Substitutions in a minibinder against a MarR-type protein

The target is an HTH marR-type domain-containing protein from Verrucomicrobiae.

Target sequence: MADPDPTDESLAVELASRFYEVLLRYLPPSTTLGELAVLTEVAKGVYRQRPVTVREIAQSTGISRWSVSRSVLRFIESGWIMEKKDPRDSRKNLLVWTEQSFEGNRAWSRDWMRVWAEMDR

Starting binder: SSSLSSSSYAEMAKIIMKNEPMLRFVIELLKHMKRQIEVSMLENPGEYEPILERLKAIIERLIKVLEDNLAKLQ

The predicted pose of the binder on its target:
Amino acid sequence: MADPDPTDESLAVELASRFYEVLLRYLPPSTTLGELAVLTEVAKGVYRQRPVTVREIAQSTGISRWSVSRSVLRFIESGWIMEKKDPRDSRKNLLVWTEQSFEGNRAWSRDWMRVWAEMDR
Amino acid sequence: SSSLSSSSYAEMAKIIMKNEPMLRFVIELLKHMKRQIEVSMLENPGEYEPILERLKAIIERLIKVLEDNLAKLQ
């Protein structure tokens, strides 16, 4: 503990920088923060047991429906997301994570928690 | 490992706080971190919750600080 306490501005930059380094280990450099927001909104639906649609993601994030739809298609083609029909309403395509996404999230979370533990000392 | 020293981040922060595009990027990155923490809390309710709640509170404070800095640039 030789270093002085950081300012909030300095801590913010450090936290963001180290988080970004961890992201770059797992995602193509071309992945945008908007695309990441889409992927994580799908995750929230899955874990809340209320899977979401493209429309709902656009509403919650403020990202256009077109951009959300493009991101979803990319994630479907790469095996991260799949669509399932709502059995109560066939007009709804519900978005869920694949096993690839669950496995990737576990690996990413392990690495990120290690980084945070180092910073939090 | 490859992390910078605290004084290096302090120097970077001075530059970033005066550069609107850089500051906006850092704010958006912190907002994404917050979203990821929310996913983690849903994935394993209660397991890491005290650590994650503390980190989320820190990030919320930091976002507010940076948004105040952004307002000064405008």
């Amino acid at each position: 503990m030789a270093d002085p306490d950081p300012t909030d501005e300095s801590l913010a930059v450090e936290l963001a920088s180290r988080f970004y380094e961890v992201l770059l280990r797992y995602l193509p450099p071309s992945t945008t923060l908007g695309e990441l927001a889409v992927l994580t909104e799908v995750a929230k639906g899955v874990y809340r047991q209320r899977p979401v649609t493209v429309r709902e993601i656009a509403q919650s994030t403020g990202i256009s429906r077109w951009s959300v739809s493009r991101s979803v298609l990319r994630f479907i083609e790469s095996g991260w997301i799949m669509e399932k029909k709502d059995p109560r309403d066939s007009r709804k395509n519900l978005l869920v994570w694949t096993e690839q996404s669950f496995e990737g999230n576990r690996a990413w979370s392990r690495d990120w928690m290690r980084v945070w533990a180092e910073m939090d000392r | 490992s490859s992390s910078l020293s605290s004084s290096s981040y302090a120097e970077m922060a001075k530059i970033i706080m005066k550069n609107e595009p850089m500051l906006r990027f850092v704010i958006e990155l912190l907002k994404h971190m917050k979203r990821q923490i929310e996913v983690s809390m849903l994935e394993n309710p209660g397991e890491y919750e005290p650590i994650l709640e503390r980190l989320k509170a820190i990030i919320e404070r930091l976002i507010k600080v940076l948004e105040d800095n952004l307002a000064k640039l405008q």

Every structure and effect described here is a computed prediction, and none rests on a binding measurement.

Binder S6 hydrogen-bonds to target D3, S40 grazes target S109, and R54 forms a salt bridge with target D120. What does S6G/S40R/R54T do? Computed binding goes down sharply, and the starting binder remains the best design so far. The complex cannot be modelled reliably, so blaming the loss of two polar links is only a guess.

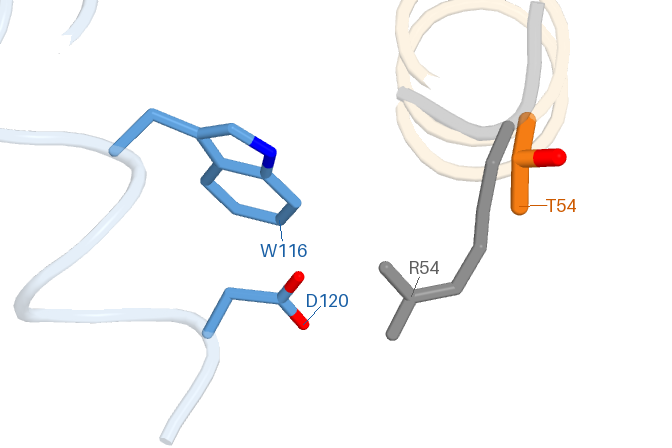
R54T overlaid on the earlier pose near target W116 and D120, with the old side chain gray, the new orange and target residues blue. Here and below, any dashes link polar atoms that lie close in one sampled model; some don't hold up in repeat predictions, and the text doesn't count them.

What about E28N/I58V, where E28 skims target L33 and I58 rests on target W116? Predicted binding is essentially unchanged, and the candidate is set aside. Both contacts persist, suggesting that the shorter valine suffices against the tryptophan.

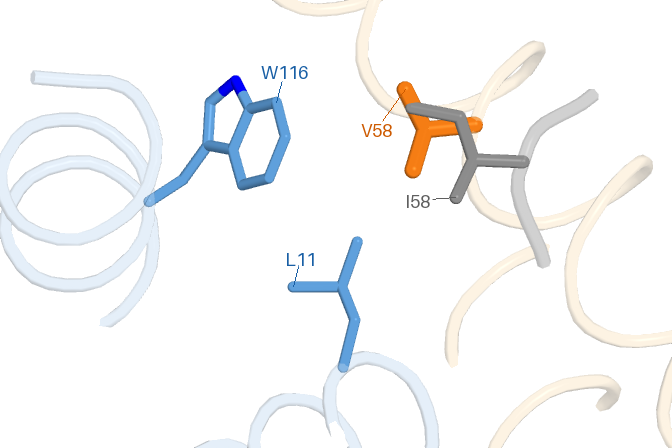
I58V beside target L11 and W116.

Binder M17 lies against target E9, while E43 touches target Y47 and hydrogen-bonds to target N105. How does M17N/E43L fare? It ranks worse. N17 hardly reaches target E9, and L43 shifts to target W97 and F102. Binder N44 takes over the hydrogen bond, apparently without making up the losses.

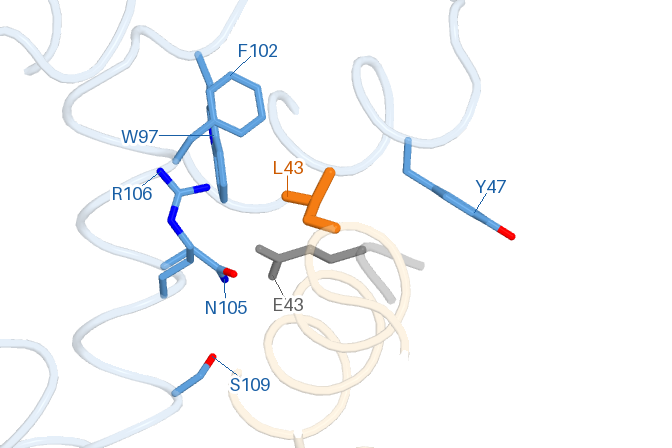
E43L among target Y47, W97, F102 and N105.

How does I16V/E43Y compare, changing that same glutamate and an isoleucine touching target V13? It is predicted to bind more weakly. V16 keeps its contact, but Y43 only brushes target R106. Two setbacks involving position 43 suggest that glutamate suits this site, though neither isolates it.

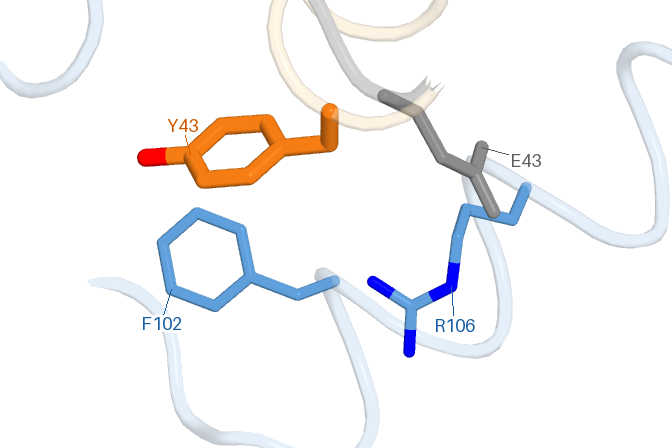
E43Y near target F102 and R106, with the old binder overlaid on the new pose.

Binder R54 pairs with target D120, and L55 sits against target W112 and W116. What follows from R54K/L55R? The candidate ranks far worse and has no dependable docked structure. Placing a charge in a hydrophobic patch is a plausible cause.

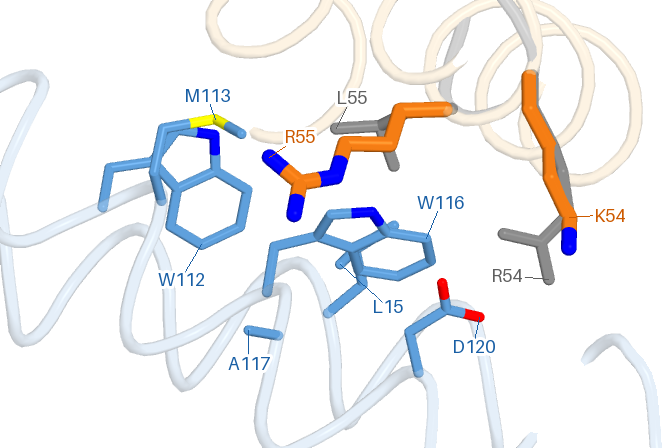
R54K/L55R overlaid on the earlier pose near target W112, W116 and D120.

What happens with S3Y/M17W/V65N, given that S3 grazes target R18, M17 meets target E9, and V65 meets target D8 and E9? The ranking hardly moves, and nothing is adopted. Y3 has no lasting contact, W17 still covers target E9, and N65 hydrogen-bonds to target D8, perhaps offsetting lost packing.

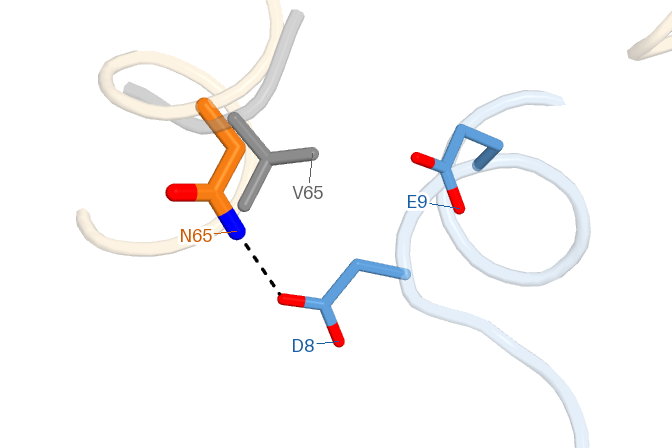
V65N beside target D8 and E9.

Binder V39 contacts target A43 and Y47, and L62 nestles among target D8, L11 and A12. What does V39Q/L62G bring? Computed binding goes down steeply. Q39 retains only target Y47, and G62 makes little contact. Glycine probably leaves a cavity and loosens the binder's third helix.

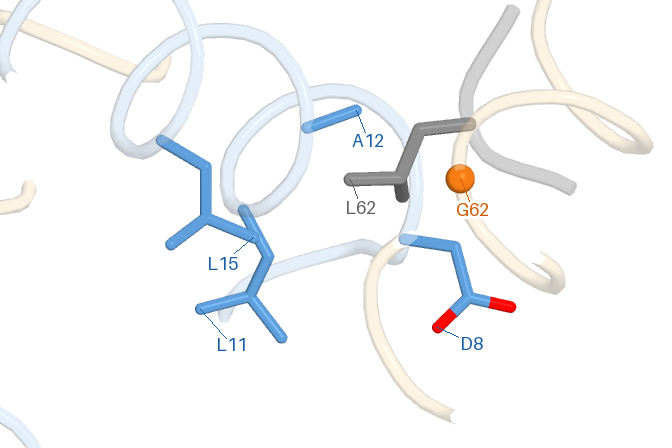
L62G near target D8, L11, A12 and L15.

In the second helix, H32 touches target F19 and L36, and M33 touches target L15 and F19; loop residue N44 has no steady partner. How does H32A/M33A/N44L do? It is predicted to bind more tightly and becomes the best design so far. Both alanines contact target F19, while L44 stays unengaged. Small, helix-favoring residues may seat the helix better against that ring, although the three effects cannot be separated.

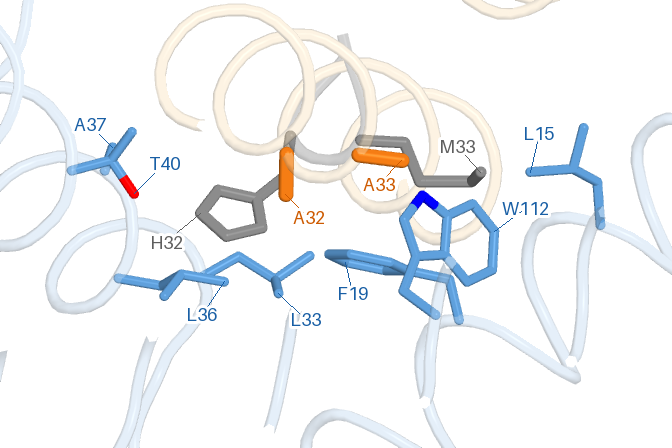
H32A/M33A around target L15, F19 and L36.

Where does A10N/L66I lead, when A10 skims target S10 and L66 leans on target E9 and A12? Computed binding holds about level, so the pair is not kept. N10 gains a hydrogen bond to target S10 while I66 loses target E9, possibly an even trade.

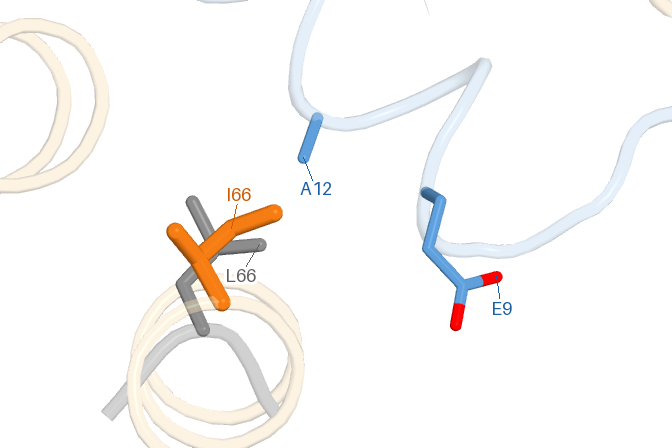
L66I beside target E9 and A12.

Binder A32 touches target F19, L55 touches target W112 and W116, and N69 hydrogen-bonds to target E9. What is the effect of A32H/L55A/N69K? It is predicted to impair binding. H32 regains target L36, A55 keeps only target W116, and K69 forms a salt bridge with target E9, which binder V65 and L66 cease to touch. Restoring histidine may undo part of the earlier gain, but the cause is unresolved.

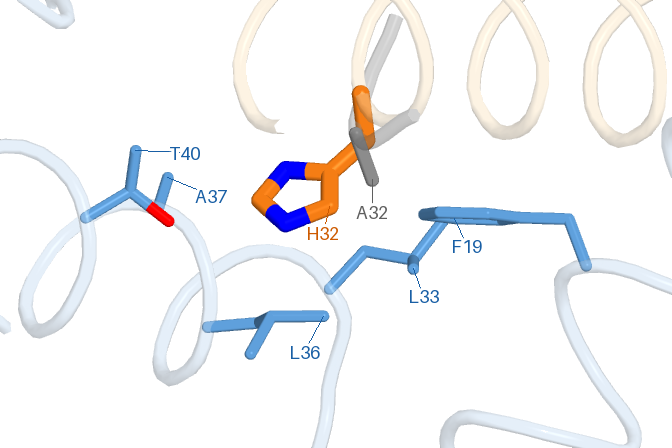
A32H near target F19 and L36.

Binder L42 lies across target K44, Y47 and R48, and L62 across target D8, L11 and A12. How does L42R/L62A rank? It ranks worse. R42 brings its positive charge close to target R48, and A62 reaches only target A12. Repulsion and lost packing may both contribute.

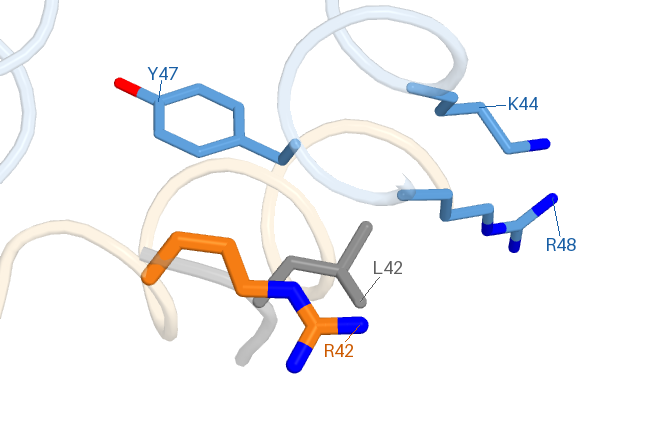
L42R among target K44, Y47 and R48.

What comes of Y9G/E28M/L29F, where Y9 covers target V13 and E14, E28 grazes target L33, and L29 meets target A16, Y20 and L33? Computed binding goes down. M28 settles against target L33 and F29 adds target F19, but G9 merely brushes target S10. Replacing a well-packed ring with flexible glycine in the first helix may outweigh those gains.

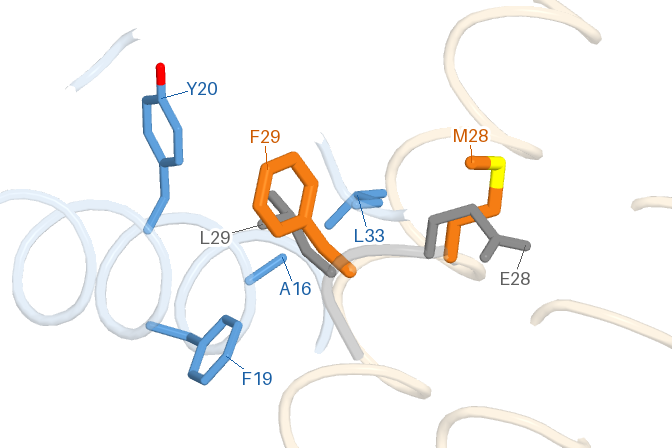
E28M/L29F near target A16, F19, Y20 and L33.

Binder Q36 rests against target F19 and W108, while S40 just reaches target S109. What does Q36R/S40M do? It is predicted to improve binding, and both substitutions are carried forward. R36 keeps the aromatic contacts and adds hydrogen bonds to target N105 and S109, while M40 lies against target S109, W112 and M113. The longer side chains seem to fill unused space, one with a polar tip and the other with hydrophobic bulk.

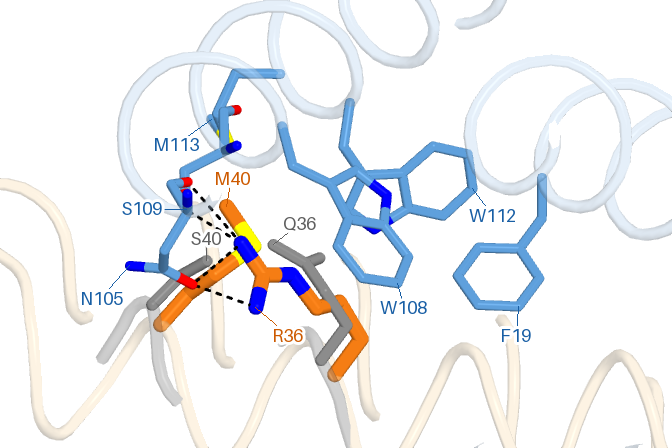
Q36R/S40M among target F19, N105, W108, S109, W112 and M113.

How does V39Y/M40T fare, replacing that methionine and a valine now touching target A43, K44 and Y47? It is predicted to bind much more weakly. Y39 hydrogen-bonds to the backbone of target T40 but loses target Y47, and the new threonine only skims target S109. Giving up the methionine's packing probably matters, though tyrosine may also fit poorly.

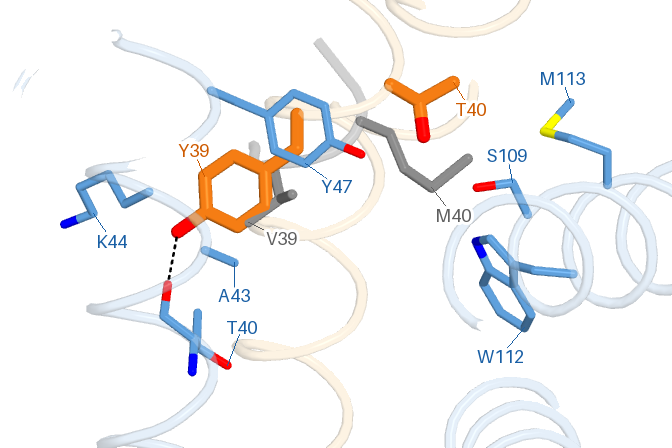
V39Y/M40T near target T40, Y47, S109, W112 and M113.

Binder L30 fits against target A12, L15 and A16, and L55 against target W112 and W116. What about L30K/L55I? This candidate ranks far worse, and its placement on the target is uncertain. A charged lysine facing three nonpolar residues is the likelier culprit.

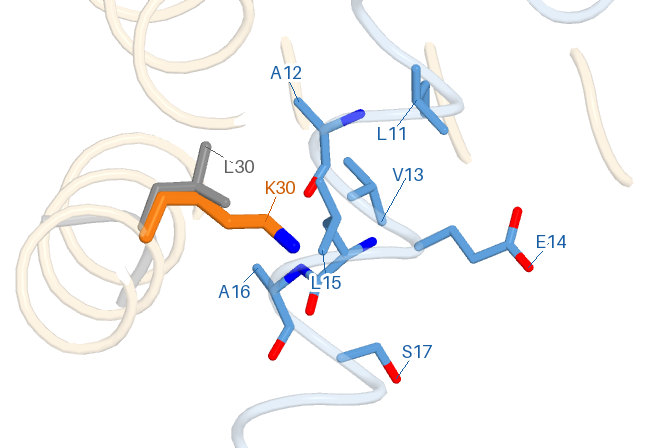
L30K overlaid on the earlier pose near target A12, L15 and A16.

What results from A13R/N69L, when A13 sits against target E9 and S10, and N69 hydrogen-bonds to that same E9? Computed binding goes down greatly, leaving no trustworthy pose to inspect. Arginine may crowd a tight spot, and leucine's side chain cannot supply the hydrogen bond.

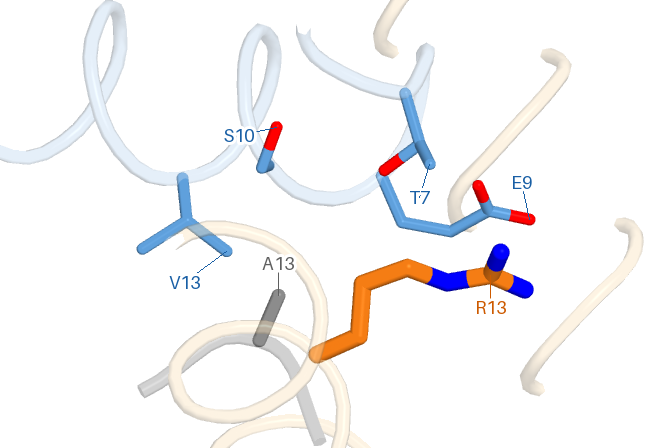
A13R overlaid on the earlier pose near target E9, S10 and V13.

Binder R35 lightly touches target A37 and T40, while L55 still meets target W112 and W116. How does R35G/L55A compare? It ranks better and becomes the best design so far. G35 grazes target T40 and K44, and A55 keeps target W116. Binder R36, E38 and Y48 gain packing against target W112, K44 and M113, respectively. Less bulk may let the helices settle, and removing a positive charge near target K44 may help. L55A also appeared in a losing candidate, so it cannot be credited alone.

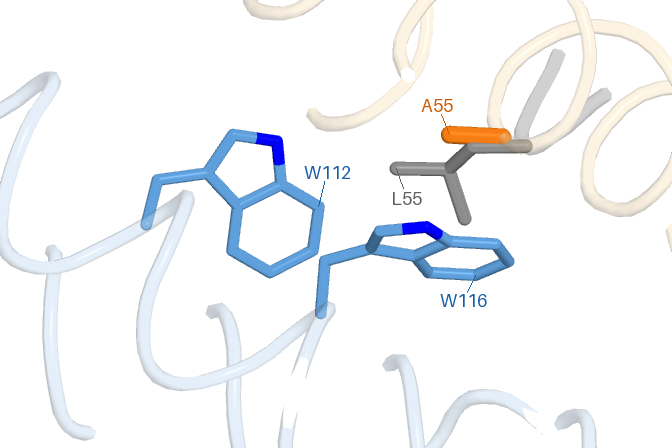
L55A beside target W112 and W116.

Binder A13 contacts target E9, V26 skims target A12 and A16, and I59 rests on target L15. What does A13K/V26Y/I59P yield? It is predicted to impair binding severely. K13 forms a salt bridge with target E9 and Y26 reaches target V13, but P59 scarcely meets target L15. Proline probably disrupts the third helix.

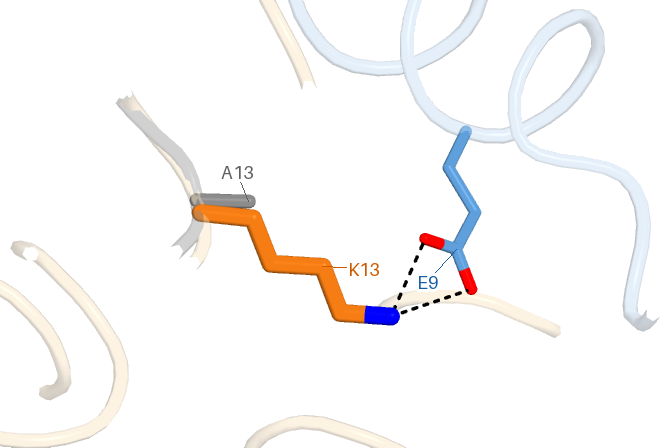
A13K beside target E9, with the old binder overlaid on the new pose.

The overall best design carries H32A/M33A/R35G/Q36R/S40M/N44L/L55A. It ranks far better than the start, and its interface is modelled with confidence.

Final sequence: SSSLSSSSYAEMAKIIMKNEPMLRFVIELLKAAKGRIEVMMLELPGEYEPILERAKAIIERLIKVLEDNLAKLQ

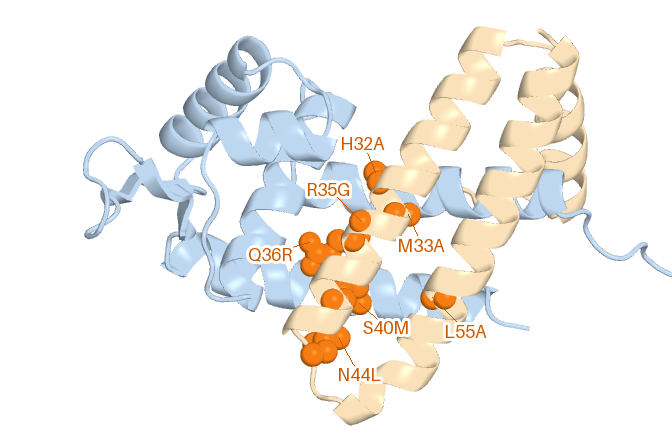
The final complex, with the target pale blue, the binder pale orange and substituted side chains as orange spheres.

The predictions favor nonpolar binder residues L29, L30, I59 and L62 along target L11 to Y20, with binder Y9 covering target V13. They favor small residues at binder positions 32 and 33 against target F19, a long hydrogen-bond donor at 36 for target N105 and S109, and a long hydrophobic side chain at 40 for target W112 and M113. Binder V39 and L42 supply aliphatic packing around target Y47, and alanine suffices at 55 alongside G35. Binder E38, E43, R54, R61 and N69 provide polar partners for target K44, N105, D120, D8 and E9, respectively.

Because substitutions came in groups, advice on any one position is an inference. With that caution, the predictions disfavor positive charge at binder positions 30, 42 and 55, long side chains at 13, loss of bulk at 9, 40 or 62, and proline within an interface helix.